User: The target is a DUF1330 domain-containing protein from Alphaproteobacteria, possibly just one domain of it: MAAYVIIMREESIQDQEALAEYMRRAMESPFNPKMKILAFYGASETTEGKAPDGVVIMEFPTMEDAKEWYDSPHYREARKFRHKAAPNRDIFVEGFVMPTA

The starting binder is an antibody Fv: VH: QVQLQQSGAELVRPGTSVKMSCKAAGYDLTTFAVGWIKQRPGHGLEWIGDIAPGNGEINYNEKFKVKATLTADTSSVTAYMQLSSLTSEDSAIYYCTRQNFGLFPYWGQGTLVTVSA VL: DIVMTQSPSSLAMSVGQKVTLSCKSSQSLLSSSNGSFLSAWYQQKPGQSPKMLVYFESFKASGVPDRFIGSGSGTDFTLTISSVQAEDLADYFCQQGYNELATFGAGTKLELK

Here is the predicted structure of the unmutated complex.
Amino acid sequence: MAAYVIIMREESIQDQEALAEYMRRAMESPFNPKMKILAFYGASETTEGKAPDGVVIMEFPTMEDAKEWYDSPHYREARKFRHKAAPNRDIFVEGFVMPTA
Amino acid sequence: QVQLQQSGAELVRPGTSVKMSCKAAGYDLTTFAVGWIKQRPGHGLEWIGDIAPGNGEINYNEKFKVKATLTADTSSVTAYMQLSSLTSEDSAIYYCTRQNFGLFPYWGQGTLVTVSA
Amino acid sequence: DIVMTQSPSSLAMSVGQKVTLSCKSSQSLLSSSNGSFLSAWYQQKPGQSPKMLVYFESFKASGVPDRFIGSGSGTDFTLTISSVQAEDLADYFCQQGYNELATFGAGTKLELK
């Protein structure tokens, strides 16, 4: 069952140096053959509720793969800077396969 | 410190092949794709393709798909590019790069290939 | 293929002047779910390999001076050098990595008057 990781930046960047350090570490991130990036801070419109400042959506083959990446040594250190840069909401979501008729 | 060390300049005849190397240091070759870029005076920079040594995935620019062959040897920490059926249009500097997100943060020093009759 | 059109092709400047280099993509990078984020600027000094200056539109690579400023969205990208120094004599290339088919602009040669 596929898993999705949704990272929502809740408010505008509060620490530009932390953001820059996060981006530097992101450029150094090891290749993960199980990760598929579906959205990466692309343009968005919020039709209801509080608009996030930005959204990342990733797909993994399983929830275990998503958690293994999220807690990997490199990303565990990198995400500290993302969290320092702005309030974020990091969400794991189990996928759904629509039954066919 | 990431370093990409390329093999030396090549002087070759038309119609032959040449194989150049790119040895990685300061990181695990299997953790990043190696890209290859051609530079000729007046023609700027052209992306040839990339290879992900960790899973063996290779992508080619369609323009170079017949010309170039990308390989990697993880035991020697080295990526390779072979150019076949050389013509004068293949005379160029060829760079290897360590790429991520389709961008090129690290470059080798380049391998000059001169195709001369 | 996405064509990256750079302007000007060459530019002569005095030390201390502000320089703006322009790059336009043949299609909007914002029209994809990946956005325009997958872009970079490179500097190539005579006899050297290219060096990444700016990536993800506006983030400076390690060791790049503060005078280099990247910006852009959609089809329009700029590299600004706020106060040109003698060591900035080089060719400058923009690049996009969208759709895994990297393409480069033709370059801008920056010369000193």
């Amino acid at each position: 069952m596929a898993a999705y990781v949704i990272i929502m930046r809740e408010e505008s960047i509060q620490d530009q140096e932390a953001l820059a350090e996060y981006m530097r570490r992101a450029m150094e991130s090891p290749f993960n053959p199980k990760m598929k990036i579906l959205a990466f801070y692309g343009a968005s419109e919020t039709t209801e509720g509080k608009a996030p400042d930005g959204v990342v959506i990733m797909e993994f083959p399983t929830m275990e793969d998503a958690k293994e990446w999220y807690d990997s040594p490199h990303y565990r250190e990198a995400r500290k800077f993302r969290h320092k840069a702005a309030p974020n909401r990091d969400i794991f979501v189990e996928g759904f396969v629509m039954p066919t008729a | 410190q990431v370093q990409l060390q390329q093999s030396g300049a090549e002087l070759v005849r038309p119609g032959t092949s040449v194989k150049m190397s790119c040895k990685a240091a300061g990181y695990d070759l299997t953790t990043f794709a190696v890209g290859w870029i051609k530079q000729r005076p007046g023609h700027g920079l052209e992306w040839i393709g990339d290879i992900a040594p960790g899973n063996g995935e290779i992508n080619y620019n369609e323009k170079f798909k017949v010309k170039a062959t990308l390989t990697a040897d993880t035991s020697s920490v080295t990526a390779y590019m072979q150019l076949s059926s050389l013509t004068s249009e293949d005379s160029a500097i060829y760079y290897c790069t360590r790429q991520n997100f389709g961008l090129f943060p690290y470059w080798g020093q380049g391998t000059l290939v001169t195709v001369s009759a | 293929d996405i064509v990256m059109t750079q302007s000007p092709s060459s530019l002569a400047m005095s030390v201390g002047q502000k320089v703006t280099l322009s790059c336009k993509s043949s299609q909007s990078l914002l029209s994809s779910s990946n956005g325009s984020f997958l872009s970079a600027w490179y500097q190539q000094k005579p006899g050297q390999s290219p060096k990444m200056l700016v990536y993800f539109e506006s983030f400076k690579a390690s060791g790049v001076p503060d005078r280099f400023i990247g910006s852009g969205s959609g089809t329009d990208f700029t590299l600004t050098i706020s106060s040109v120094q003698a060591e900035d004599l080089a060719d400058y290339f923009c690049q996009q990595g969208y759709n895994e088919l990297a393409t480069f602009g033709a370059g801008t040669k920056l010369e000193l008057k």

Where do they meet?

Reply: The site covers a target helix from Leu19 to Glu28, the loop after it, and a strand and loop around Phe40. VH meets the helix end and the loop through Phe31, while VL lies along the helix and reaches Phe40. Numbering is sequential along each chain, and residues without a VH or VL label are the target's. All structures and binding outcomes here are computed, not measured. Each variant is compared with the parent, the best design so far.

User: Give me a call on glutamine in place of VH Phe32 with tyrosine in place of VL Phe37: keep, cut, or indifferent?

Reply: Cut; predicted binding worsens. VH Phe32 rests against target Glu28, Ser29 and Pro30, whereas glutamine only grazes Phe31. The VL tyrosine loses the old ring's contacts with Met23 and Phe40, and the pose shifts. Both mutations add polarity where a nonpolar ring fitted, which may explain the loss.

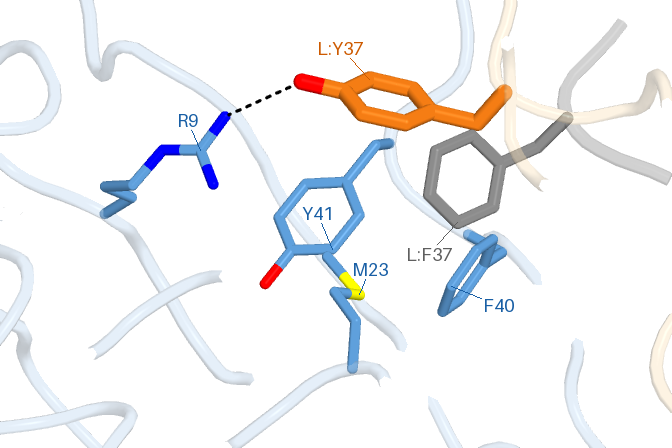
Tyrosine in place of VL Phe37 near target Arg9, Met23, Phe40 and Tyr41, with the old side chain gray, the new one orange and the target's residues blue. Throughout, dashed lines are the polar contacts of just the one model drawn; the text follows the consensus of the predictions, so the two can differ.

User: Estimate whether threonine in place of VH Val34 with valine in place of VH Pro53 improves, impairs, or maintains binding.

Reply: It likely maintains predicted binding. Neither position makes lasting contact with the target before or after. The parent stays.

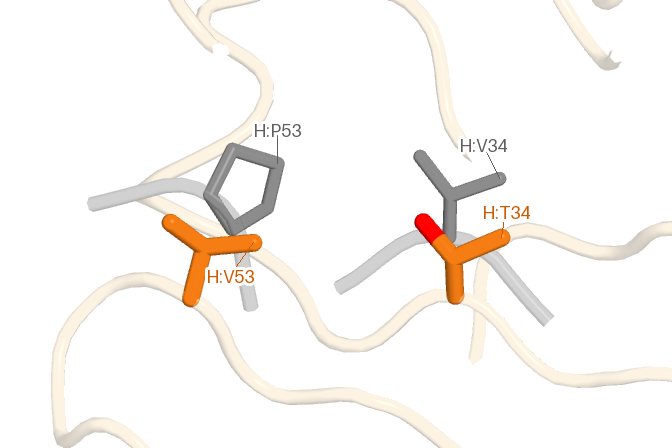
Threonine in place of VH Val34 and valine in place of VH Pro53, with no target residue close enough to draw.

User: With tryptophan in place of VH Asn100 and valine in place of VL Phe56, does the binder become less sticky?

Reply: Yes, it is predicted to be less sticky, so the parent stays. Asparagine hydrogen-bonds to the backbone of target Met27 and Ser29. Tryptophan instead bonds to the Ala26 backbone and lies against the helix, but the pose shifts and VH Phe32 loses its contacts. Valine hardly reaches Met23, where the VL ring covered both Met23 and Met27. Added bulk at one position or lost reach at the other could be responsible.

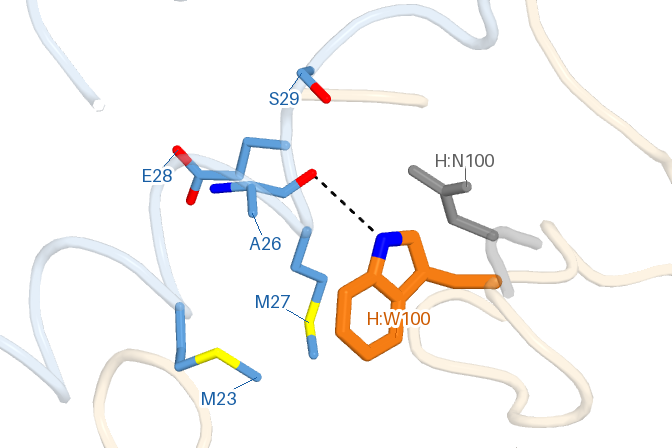
Tryptophan in place of VH Asn100, with target Met23 and Ala26 through Ser29.

User: Keep, cut, or indifferent on these VH mutations: valine in place of Phe32, lysine in place of Arg98, and isoleucine in place of both Leu103 and Pro105?

Reply: Cut; modelled binding worsens. Both isoleucines preserve contact with target Met27, but valine gives up the ring's hold on Glu28 through Pro30. Lysine loses arginine's salt bridge to Glu28 despite having the same charge, suggesting that reach and geometry matter too.

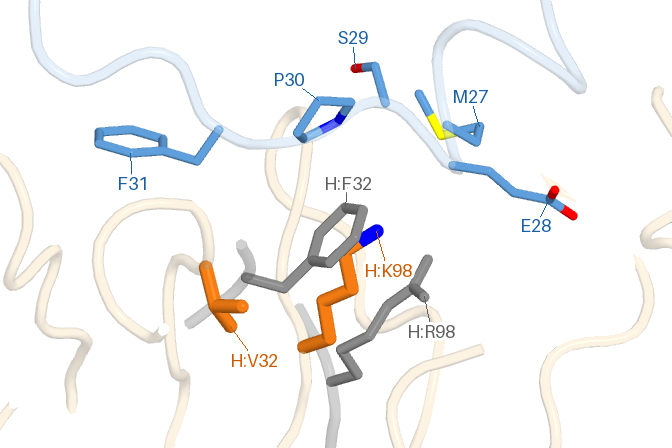
Valine in place of VH Phe32 and lysine in place of VH Arg98, with target Met27 through Phe31.

User: Would glycine in place of VL Ser33 with isoleucine in place of VL Phe56 improve, impair, or maintain binding?

Reply: It likely impairs predicted binding, and the parent stands. Glycine has no hydroxyl and loses serine's hydrogen bond to the target Leu38 backbone. Isoleucine, like valine earlier, only brushes Met23. A branched aliphatic side chain seems a poor substitute for a flat ring against the methionines.

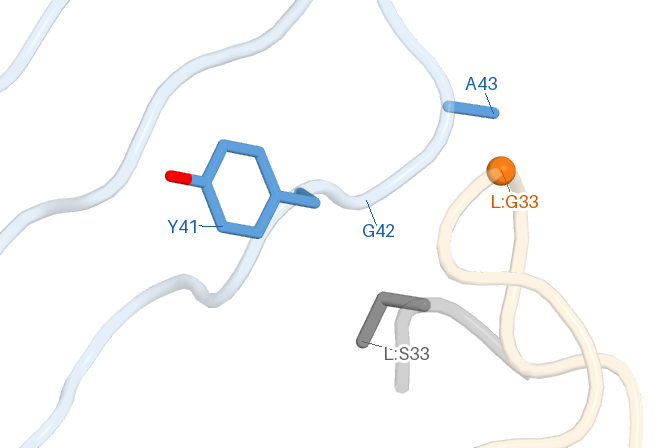
Glycine in place of VL Ser33 near target Tyr41, Gly42 and Ala43, with the old binder laid onto the new pose.

User: Is the binder less sticky with arginine in place of VH Phe32 and valine in place of VH Asn55?

Reply: Yes, less sticky in the prediction, so neither is kept. Arginine retains contact with target Pro30 and bonds to the Glu28 backbone, but loses the ring's wider fit. Valine settles against Phe31 and Pro33, improving on asparagine's glancing contact. Losing the ring may outweigh these gains, though the contacts alone do not settle it.

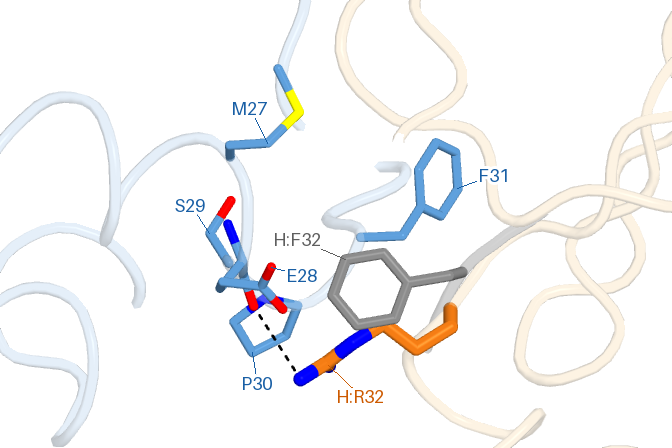
Arginine in place of VH Phe32, with target Met27 through Phe31.

User: What is your call on aspartate in place of VH Thr31 with alanine in place of VH Gly54?

Reply: Keep; predicted binding improves, and this becomes the parent. Aspartate preserves threonine's contact with target Pro30 and its backbone-to-backbone hydrogen bond with Phe31. Alanine puts a methyl against Phe31, where glycine made no lasting contact, and VH Phe101 now meets Phe40. The extra nonpolar contact is a plausible cause, although neither mutation is tested alone.

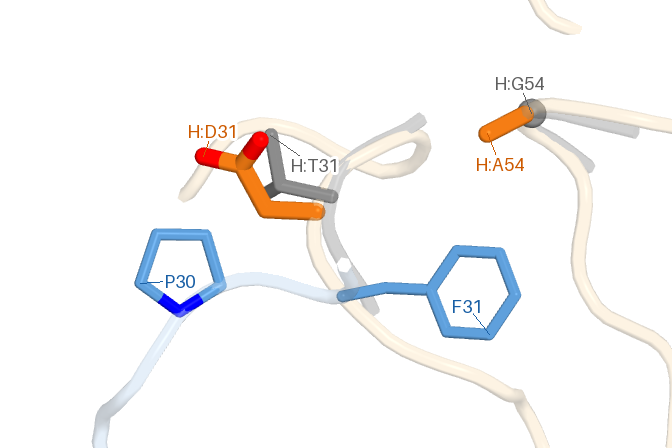
Aspartate in place of VH Thr31 and alanine in place of VH Gly54, with target Pro30 and Phe31.

User: Estimate the effect of aspartate in place of VL Ser32 with arginine in place of VL Leu101.

Reply: It likely maintains binding in the model. Neither the old residues nor the new ones engage the target steadily, so the charges apparently find no partner there. The parent is unchanged.

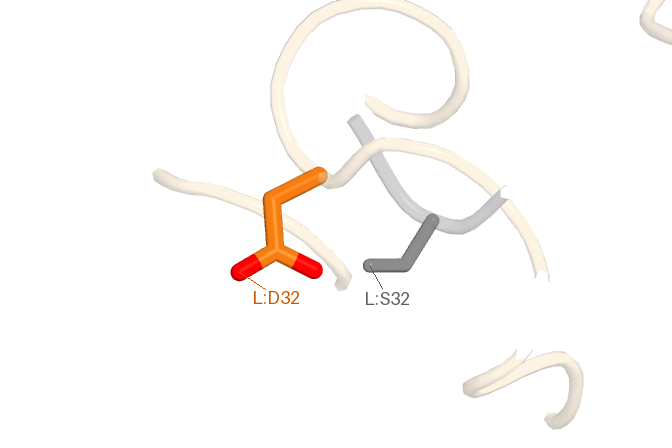
Aspartate in place of VL Ser32, with no target residue near enough to draw.

User: Does threonine in place of VL Ser33 with leucine in place of VL Tyr55 make the binder less sticky?

Reply: Yes, it is expected to be less sticky, and the parent stays. VL position 33 only skims the target in both this parent and the variant. The framework tyrosine, however, lies against Met23 and Met27 and hydrogen-bonds to the Arg24 backbone. Leucine keeps only Met27, so losing the ring and hydroxyl is the likelier cause.

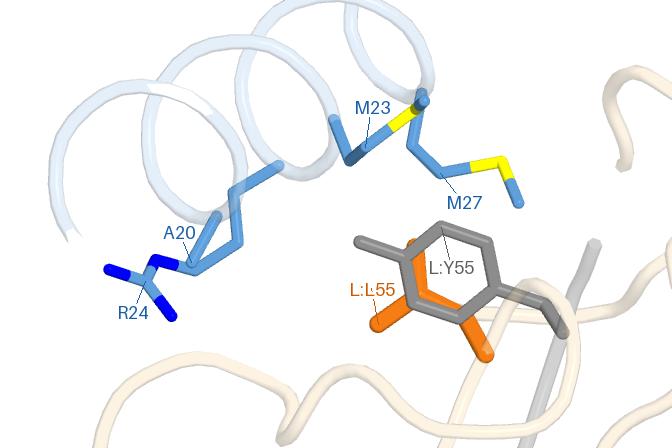
Leucine in place of VL Tyr55, with target Ala20, Met23, Arg24 and Met27.

User: Keep, cut, or indifferent: serine in place of VH Asn100, serine in place of VL Leu30, valine in place of VL Ser36, and phenylalanine in place of VL Leu38?

Reply: Keep; computed binding improves, and all four pass into the parent. The VH serine keeps the backbone bond to target Met27 and nestles against it, dropping the bond to Ser29. VL position 30 stays out of contact. Valine newly meets Phe40 and Tyr41, and phenylalanine rests on Phe40, which leucine only grazed. VL Ser31 and VL Ser32 gain hydrogen bonds to the backbone of Phe40 and Tyr41, respectively.

In exchange, VL Phe37 and VH Phe101 leave Phe40, and VH Phe32 leaves Pro30. A better overall fit of CDR-L1 around Phe40 may explain the gain.

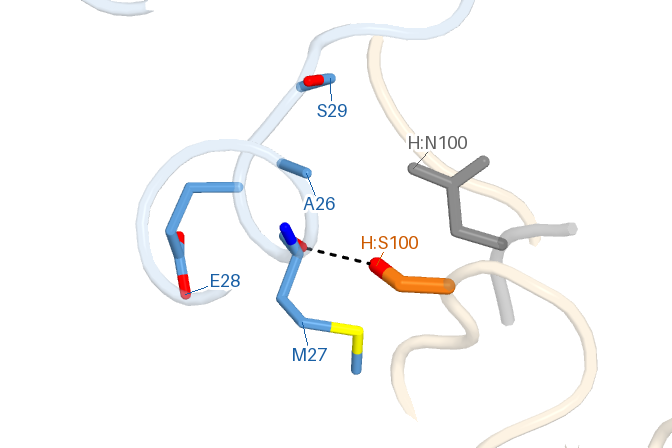
Serine in place of VH Asn100, with target Ala26 through Ser29.

User: Estimate whether isoleucine in place of VH Asn55 with tryptophan in place of VH Phe101 improves, impairs, or maintains binding.

Reply: It likely improves predicted binding, and both are carried forward. Isoleucine keeps the contact with target Phe31, now with a nonpolar side chain. The old phenylalanine leaned on Ala26, while tryptophan spans Met27, Ile37 and Phe40 and hydrogen-bonds to the Ala26 backbone. A large ring with an NH donor seems to suit this hydrophobic patch. VH Phe32 also regains Pro30.

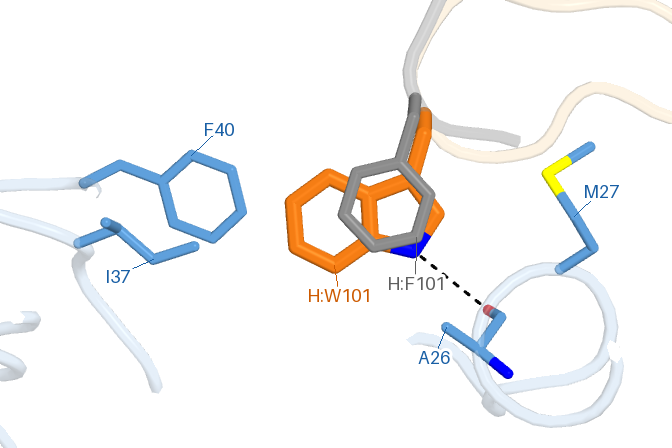
Tryptophan in place of VH Phe101, with target Ala26, Met27, Ile37 and Phe40.

User: Is the binder less sticky with serine in place of VH Ala54, glycine in place of VH Arg98, proline in place of VH Tyr106, and tyrosine in place of VL Phe38?

Reply: Yes, far less sticky by prediction, so the parent stays. The variant cannot be placed reliably on the target, leaving its contacts unknown. In the parent, VH Arg98 and VH Tyr106 both bond to Glu28, which glycine and proline side chains cannot do. The other mutations add hydroxyls at nonpolar contacts with Phe31 and Phe40. Any of these could contribute.

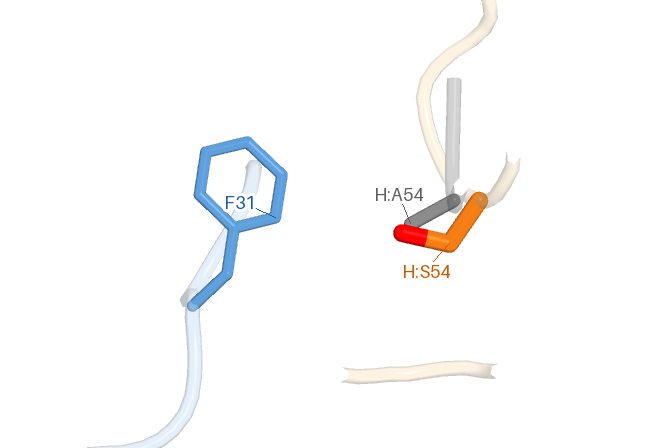
Serine in place of VH Ala54 beside target Phe31, with the variant laid onto the parent's pose.

User: Give me a call on isoleucine in place of VH Arg98 with glutamate in place of VL Ser31.

Reply: Cut; predicted binding worsens. Isoleucine loses the salt bridge to target Glu28, and VH Phe32 and VH Leu103 also lose contacts nearby. Glutamate touches Gly42 but gives up serine's hydrogen bonds to the backbone of Phe40 and Ala43. The Fv appears to lose a polar anchor on each chain.

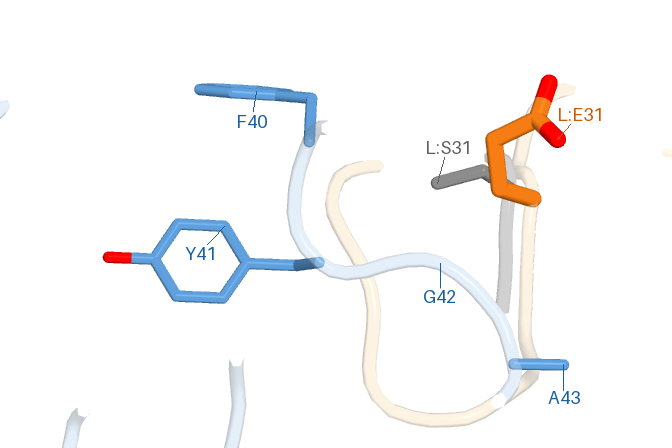
Glutamate in place of VL Ser31, with target Phe40 through Ala43.

User: What do you estimate for alanine in place of VH Thr30, glutamate in place of VH Asp31, proline in place of VH Tyr106, and leucine in place of VL Phe38?

Reply: It likely impairs predicted binding severely, and the parent stands. Alanine loses only a faint touch on target Phe31, and glutamate keeps aspartate's contacts. Proline, though, abandons tyrosine's hydrogen bond and packing with Glu28, and leucine no longer holds Phe40. Those lost rings are the main suspects.

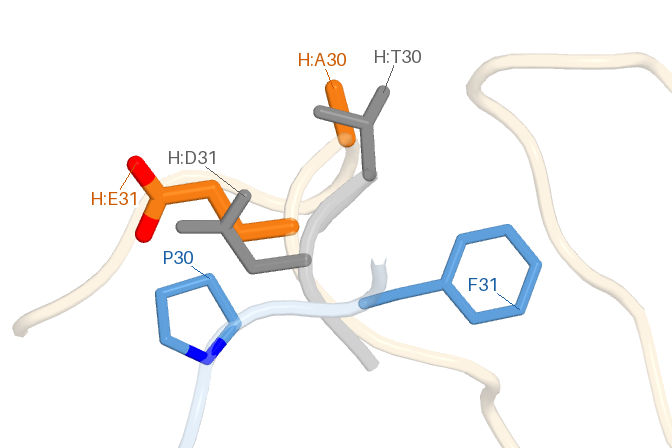
Glutamate in place of VH Asp31 and alanine in place of VH Thr30, with target Pro30 and Phe31.

User: With tyrosine in place of VH Arg98 and aspartate in place of VH Tyr106, does the binder become less sticky?

Reply: Yes, it is predicted to be much less sticky, and both are dropped. The new tyrosine merely skims target Met27 through Ser29, with no salt bridge. Aspartate loses the old tyrosine's hold on Glu28 and may repel its negative charge. Together, the mutations strip Glu28 of both bonding partners.

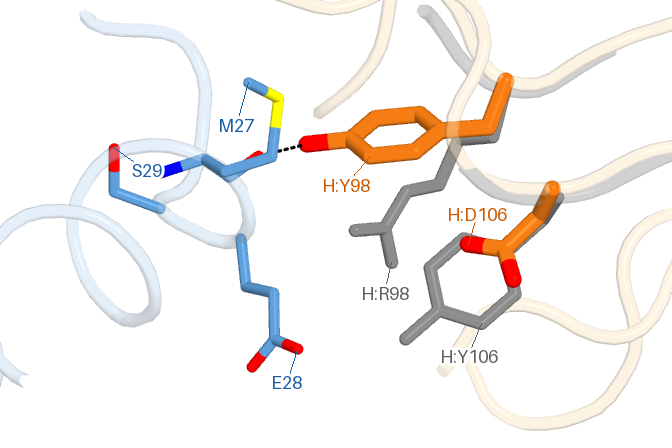
Tyrosine in place of VH Arg98 and aspartate in place of VH Tyr106, with target Met27, Glu28 and Ser29.

User: Which design comes out best?

Reply: The current parent, which has a confidently modelled interface and is predicted to bind far better than the start. It carries the mutations to VH Asp31, Ala54, Ile55, Ser100 and Trp101, and to VL Ser30, Val36 and Phe38.

Its sequence is: VH: QVQLQQSGAELVRPGTSVKMSCKAAGYDLTDFAVGWIKQRPGHGLEWIGDIAPAIGEINYNEKFKVKATLTADTSSVTAYMQLSSLTSEDSAIYYCTRQSWGLFPYWGQGTLVTVSA VL: DIVMTQSPSSLAMSVGQKVTLSCKSSQSLSSSSNGVFFSAWYQQKPGQSPKMLVYFESFKASGVPDRFIGSGSGTDFTLTISSVQAEDLADYFCQQGYNELATFGAGTKLELK

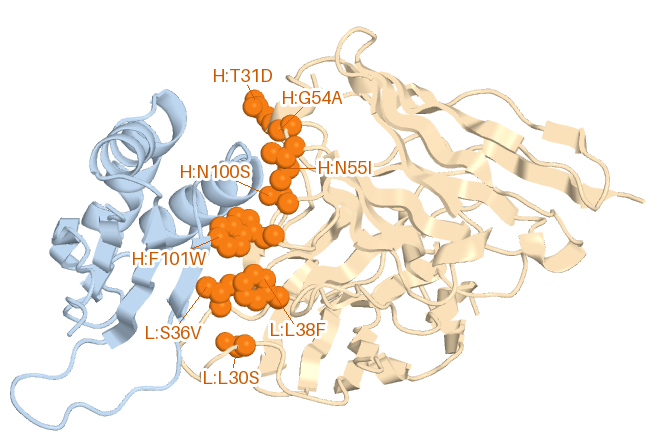
The whole final complex, with the target pale blue, the binder pale orange and side chains that differ from the start as orange spheres.

User: What does this target want from a binder?

Reply: The predictions favor the following features, although mutations always came in groups and individual roles are inferred.

Target Glu28 wants a salt bridge from VH Arg98 and a hydrogen bond from VH Tyr106, with the VH Phe32 ring alongside. The helix face around Met23 and Met27 wants aromatic cover from VL Tyr55, Phe56 and Phe59, with VH Leu103 and Pro105 against Met27. Phe40 suits VH Trp101, VL Val36 and VL Phe38, while Phe31 suits the nonpolar VH Ala54 and Ile55. Exposed target backbone suits small hydrogen-bonding residues such as VH Ser100, VL Ser31 and VL Ser32.

The predictions argue against replacing VH Arg98, even with lysine, or trading the contacting rings for smaller or polar side chains. Above all, avoid removing VH Tyr106, which is missing from every variant with a large predicted loss.